Nanobody substitutions against a plasmid maintenance system killer protein

The starting design is a nanobody (VHH) of 116 residues, modelled against a helical face of its target, a plasmid maintenance system killer protein. Every structure and every effect on binding described here is computed, and none is measured.

Target sequence: MTKDKDKLYFRVEYDSGTKVVWGKAVERQLARLPAQICEKLQAWATDVRLIGIREARRRPGYHDEPLHGQRQGQRSVRLSRSYRAIYLEHESGTVLVEVIEVNKHGY

Starting nanobody sequence: QVQLVESGGGLVQPRGSLRLSCAASGFISSIKFISWYRQAPGKEREMVSTIFPDDDDTNYSDSVKGRFTISRDNAKNTVYLHMNSLKPEDTAVYYCNAFTRFGIPWGQGTQVTVSS

Computed backbone of the complex, before any changes:
Amino acid sequence: MTKDKDKLYFRVEYDSGTKVVWGKAVERQLARLPAQICEKLQAWATDVRLIGIREARRRPGYHDEPLHGQRQGQRSVRLSRSYRAIYLEHESGTVLVEVIEVNKHGY
Amino acid sequence: QVQLVESGGGLVQPRGSLRLSCAASGFISSIKFISWYRQAPGKEREMVSTIFPDDDDTNYSDSVKGRFTISRDNAKNTVYLHMNSLKPEDTAVYYCNAFTRFGIPWGQGTQVTVSS
């Protein structure tokens, strides 16, 4: 990867792409999770930053679903058989990841 | 880009001690946390210990609590894993890993062998 090309590419893409963010609580979760889950989150976040959340949702492996009830307005995206990320889309277009959790089995 | 280089592995007797180093270079400010993982033959990589550079918070797997200590030296951009009371089950390749804004680089690994 060339230094000049990557430097220019980062500056342009960072300013124009969809923002995907998470706070310290999610960072603490990631530090305790399998490395593969961290990699899956970053891969999904990269897709969202490059093509936007609407296009990322159309990718079949993500199984992106709206949540209901007390979680109305949130969505889940599948990171693996075992884990999912819960996120919301802010009015500004920023995607905020709120929590990583184990996939539900029907409680 | 962040590059990570581990060192300090070797052969050690049970109940011995060893210090591993993970030297970070490149875009250091992008690092959110640094972890040590290990992988024994035929097993998956498992988390050993993590340090968060912004507040020096740490955590450890249950299998190493009380025996291993993670620390860092800001001046050298280096994270250490101090391993004490080593057991044969600690035998593994130890990897350094950084969670950054832009990716999750791994070091090449350093072998730790604990044998009688």

Residues are numbered sequentially along each chain, not by an antibody convention. The nanobody's CDR1 and CDR2 cover the target helix that carries K24, E27, R28, L30 and A31. Its CDR3 reaches the neighboring helix at C38, E39 and Q42, while framework residues Y37 and W106 rest on the target's A35. Each candidate is made from the best design so far and compared with it, and all substitutions are in the nanobody.

1. F52 in CDR2 lies against the target's E27, R28 and A31, and I104 in CDR3 against the target's C38, E39 and Q42. Is the pair F52D and I104V likely to be harmful to binding? Prediction: Yes, likely harmful. The candidate has no reliable modelled placement on the target, so its new contacts are unknown. One substitution trades a ring for a charge and the other shortens a nonpolar side chain, but this result cannot separate their effects. The starting design stays.

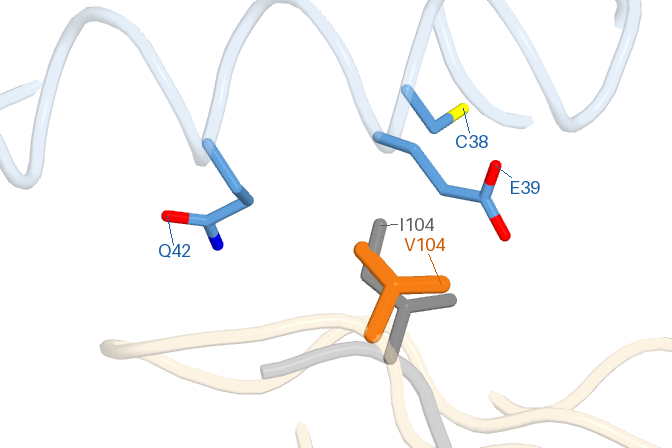
I104V beside the target's C38, E39 and Q42, with the old side chain in gray, the new one in orange and target residues in blue. Throughout, dashed lines are the polar contacts of just the one model drawn; the text follows the consensus of the predictions, so the two can differ.

2. Taken alone, F52D replaces the ring that covers the target's E27, R28 and A31 with a short acid. Does it help, hurt or make no difference? Prediction: It hurts. The binding pose is again uncertain, so this substitution is enough to cause a setback without I104V. Aspartate might seem a good partner for the target's R28, but it probably gives up nonpolar packing while adding negative charge near the target's E27 and the nanobody's own D54, D55 and D57.

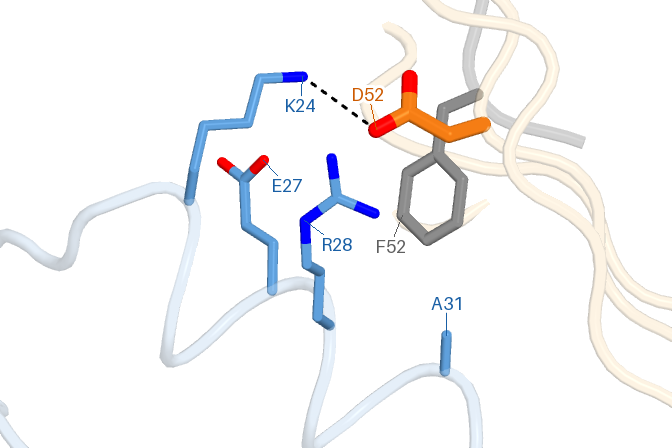
F52D with the target's K24, E27, R28 and A31.

3. F33 in CDR1 sits on the target's E27, L30 and A31. Is there any binding penalty from F33M? Prediction: Yes, a penalty, and no dependable pose emerges. Methionine is also nonpolar, but it is slim and flexible. This patch of helix may need the broad, rigid face of a phenyl ring, so F33 stays.

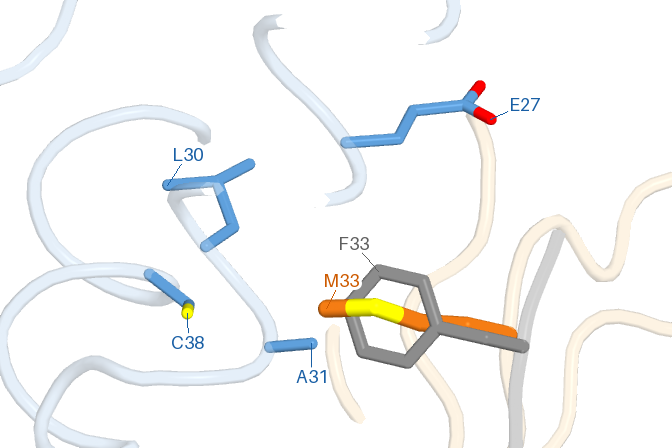
F33M with the target's E27, L30, A31 and C38.

4. K32 in CDR1 leans on the target's E27, which F52 also touches along with R28 and A31. Is binding better after K32Y and F52T, or not? Prediction: It's worse, and the nanobody's position becomes unclear. The pair removes a positive charge beside a target glutamate and swaps a large nonpolar group for a small, partly polar one. Either could matter, and neither substitution is kept.

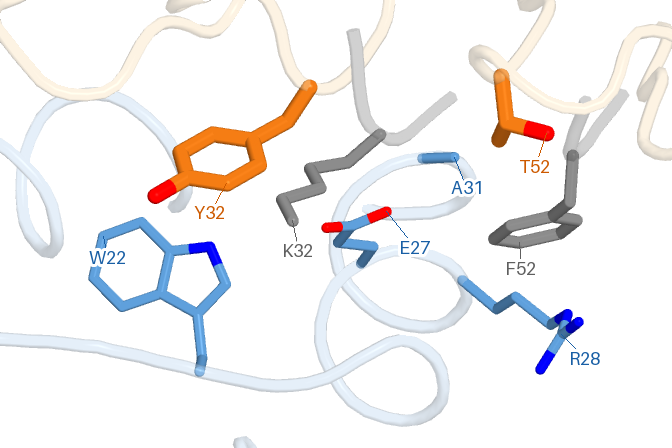
K32Y and F52T with the target's W22, E27, R28 and A31.

5. F33 contacts the target's E27, L30 and A31, while D57 in CDR2 forms a salt bridge with the target's R28. Are F33Y and D57P together likely to be harmful? Prediction: Yes, likely harmful. The model settles on no clear arrangement of the two proteins. Tyrosine brings a hydroxyl to a largely nonpolar patch, and proline removes a charge and constrains the backbone. The loss cannot be assigned to one of them, and both are dropped.

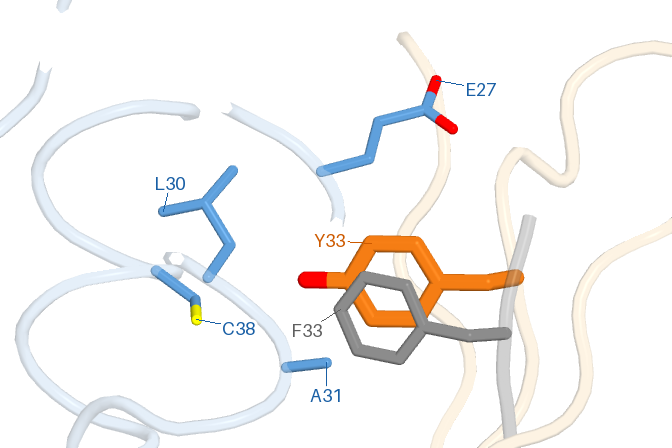
F33Y with the target's E27, L30, A31 and C38.

6. D54 in CDR2 makes a salt bridge with the target's K24. How does D54Y rate: helpful, hurtful or neutral? Prediction: It hurts, leaving the pose in doubt. Tyrosine offers more surface but has no negative charge for the lysine. The charge pairing probably matters more here than bulk, and the starting design remains the best so far.

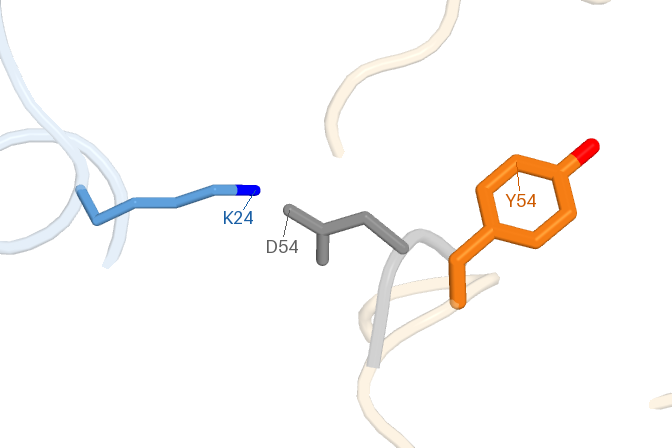
D54Y with the target's K24.

7. K32 rests against the target's E27, and G103 in CDR3 only grazes the target's Q42. Do K32R and G103N bring any binding penalty? Prediction: None; they bring a bonus. The nanobody's R32 keeps the packing on E27 and adds a salt bridge to it, while N103 still only brushes Q42. Arginine's long reach and flat charged tip suit a carboxylate, which makes the bridge a plausible explanation, although neither substitution is tested alone. Both are carried forward in the new best design so far.

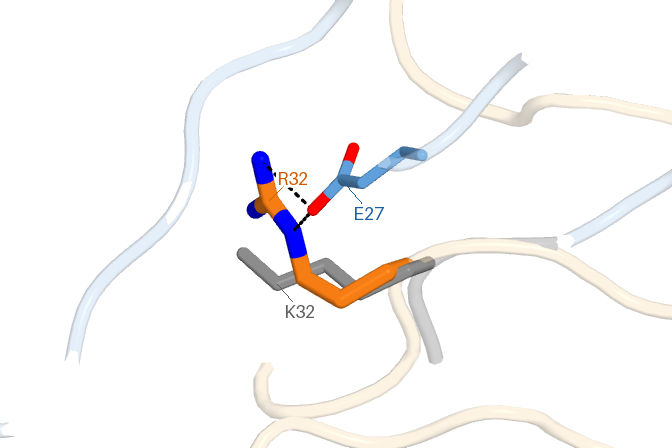
K32R with the target's E27.

8. In this design D54 still pairs with the target's K24. Is binding better after D54L, or not? Prediction: It's far worse. L54 makes no lasting contact with the target. A backbone hydrogen bond from R101 in CDR3 to the target's R49, present in the best design so far, also disappears. Leucine is close to aspartate in shape but uncharged, so together with D54Y this suggests that the acid helps hold the wider interface in place. D54 stays.

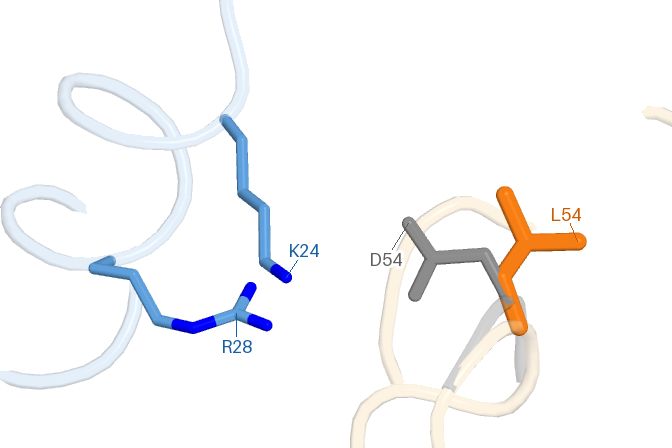
D54L with the target's K24 and R28.

9. F33I puts a branched aliphatic side chain in place of the ring on the target's E27, L30 and A31. Is it likely to be harmful to binding? Prediction: Yes, likely very harmful. No trustworthy pose is found. Isoleucine branches close to the backbone and probably cannot cover the same surface. As with methionine, being nonpolar does not seem to be enough at this position, and the candidate is set aside.

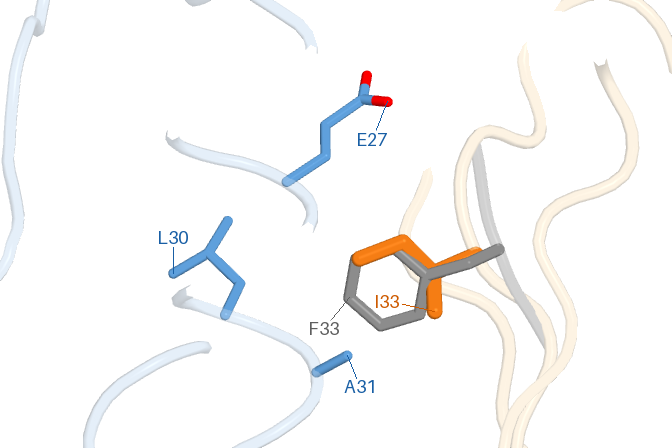
F33I with the target's E27, L30 and A31.

10. F52Y adds a hydroxyl to the ring that meets the target's E27, R28 and A31. Does it help, hurt or leave binding alone? Prediction: It hurts badly, and the nanobody cannot be placed with confidence. There are no new contacts to explain so large an effect from so small a change. The site may lack room for the extra length, or a partner for a polar group, and the substitution is not kept.

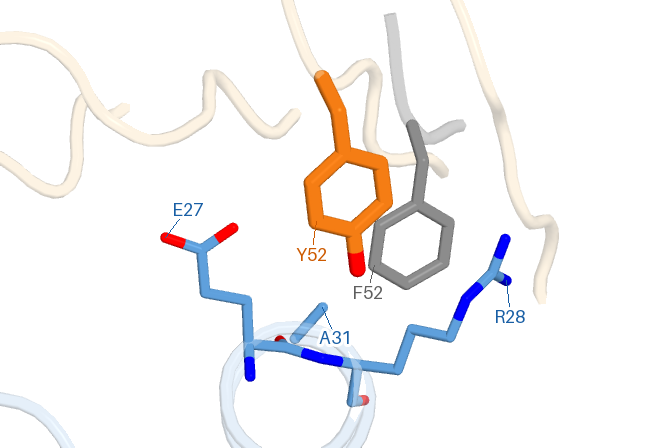
F52Y with the target's E27, R28 and A31.

11. R101 in CDR3 hydrogen-bonds through its backbone to the target's R49. Is there any binding penalty from R101L? Prediction: None, and no real bonus either. L101 makes the same backbone bond. Because that contact uses main-chain atoms, the side chain probably matters little to it. With no gain, the best design so far keeps R101.

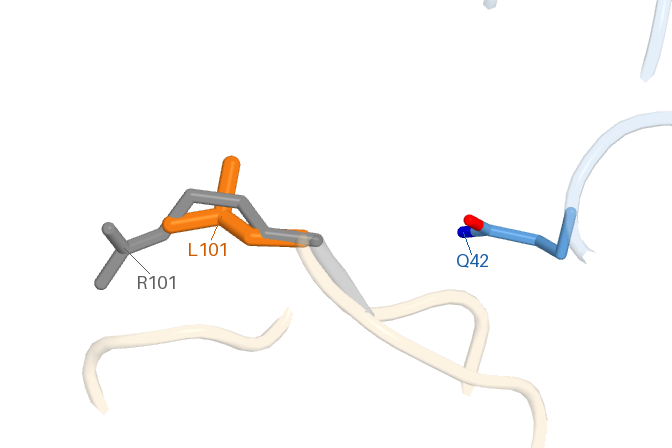
R101L with the target's Q42.

12. F52L exchanges the ring on the target's E27, R28 and A31 for a smaller nonpolar side chain. Is binding better afterward, or not? Prediction: Better, yes. L52 lies against E27 and R28, and in this model no longer reaches A31, so added contacts do not explain the gain. Leucine may simply fit more comfortably along the hydrocarbon stems of those charged residues. A preference for a compact nonpolar group would also agree with the results for aspartate, tyrosine and the threonine-containing pair. F52L joins the best design so far.

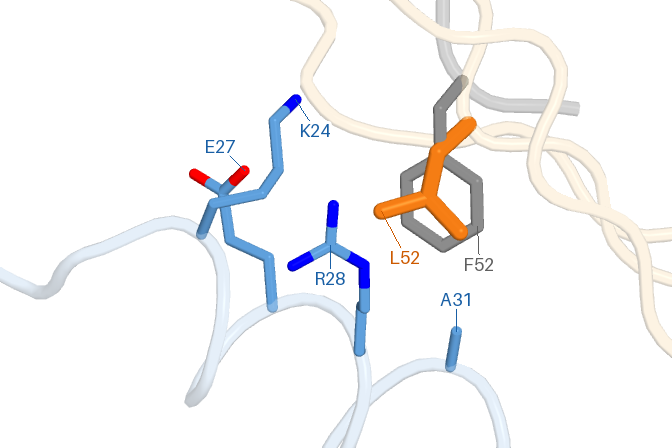
F52L with the target's K24, E27, R28 and A31.

13. F99 in CDR3 nestles among the target's W22, L30, C38 and Q42. Is F99H likely to be harmful to binding? Prediction: Yes, likely very harmful, with no credible pose remaining. Histidine keeps a flat ring, but a smaller and more polar one. This mostly hydrophobic site probably offers its nitrogens little in return for the water they would lose, so F99 stays.

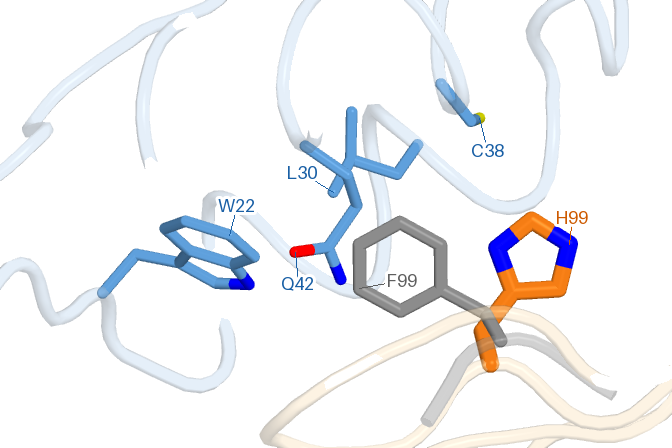
F99H with the target's W22, L30, C38 and Q42.

14. I104 touches the target's C38, E39 and Q42. On its own, does I104V help, hurt or do neither? Prediction: It helps. V104 holds on to C38 and E39 but leaves Q42, and elsewhere the nanobody's N59 loses its contact with the target's R32. The contacts alone do not account for the improvement, though a slightly smaller branched side chain may let CDR3 settle more easily. I104V is carried forward. It was also part of the first candidate, which shows how a useful substitution can be hidden by its companion or its background.

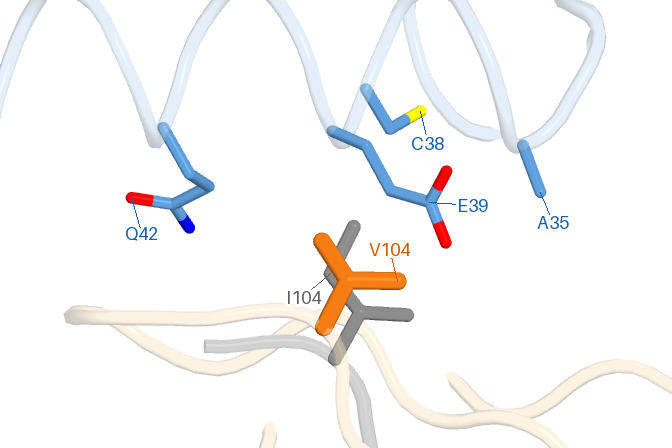
I104V with the target's A35, C38, E39 and Q42.

15. D55 in CDR2 forms a salt bridge with the target's R28, and F99 fits against the target's W22, L30, C38 and Q42. Is there any binding penalty from D55Q with F99Y? Prediction: Yes, a large one, and the modelled placement becomes unreliable. Glutamine removes the charge that pairs with the arginine, while tyrosine brings a hydroxyl into a hydrophobic site. The latter would fit with the F99H result, but the two effects cannot be separated. Neither substitution is kept.

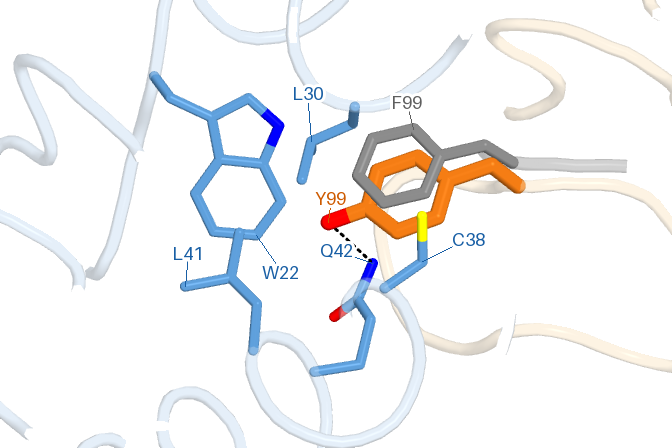
F99Y with the target's W22, L30, C38, L41 and Q42.

16. V104 sits against the target's C38 and E39. Is binding better after V104A, or not? Prediction: It's worse. A104 loses C38 and has only a glancing contact with E39. A lone methyl group is probably too short to fill the space. Of isoleucine, valine and alanine, the middle size seems to suit this position best, and V104 stays.

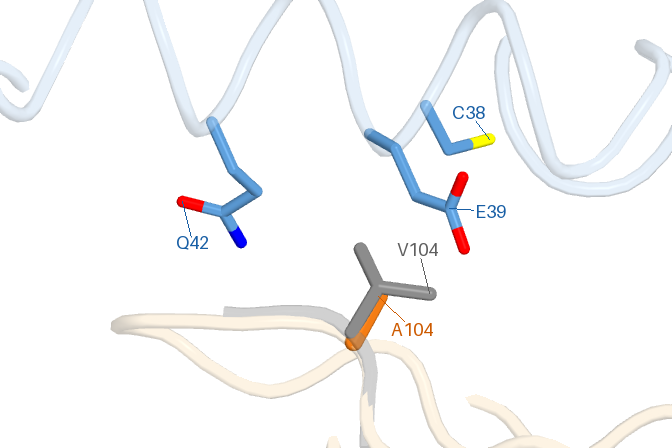
V104A with the target's C38, E39 and Q42.

The best design overall is candidate 14, which carries K32R, F52L, G103N and I104V. It is predicted to bind far better than the starting design, and its interface is modelled with confidence.

Final nanobody sequence: QVQLVESGGGLVQPRGSLRLSCAASGFISSIRFISWYRQAPGKEREMVSTILPDDDDTNYSDSVKGRFTISRDNAKNTVYLHMNSLKPEDTAVYYCNAFTRFNVPWGQGTQVTVSS

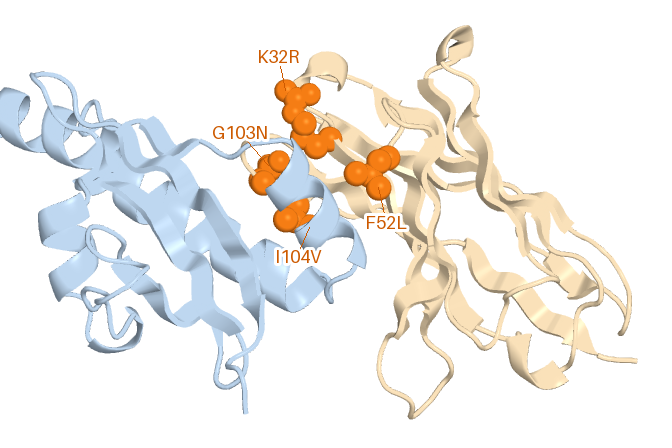
The whole final complex, with the target in pale blue, the nanobody in pale orange and the side chains that differ from the start as orange spheres.

Against this target, the predictions favor a nonpolar center with matched charges around it. Phenylalanine is preferred at nanobody position 33, over the target's L30 and A31, and at position 99, among the target's W22, L30, C38 and Q42. Positions 52 and 104 favor medium-sized aliphatic side chains: leucine, which rests on the target's R28 and A31 in the final model, and valine on the target's C38 and E39.

Around that center, the favored design pairs its D54 with the target's K24, its D55 with the target's R28 and its R32 with the target's E27. The evidence is clearest for D54, since positions 32 and 55 change only alongside other substitutions. The nanobody's Y37, T50, T100 and W106 also contribute contacts but are never varied, while position 101 accepts either arginine or leucine.

The predictions argue against polar groups at positions 52 and 99, replacing the ring at 33, removing the acid at 54 and trimming 104 to alanine. At this interface, they favor a well-fitting side chain over one that merely touches more of the target.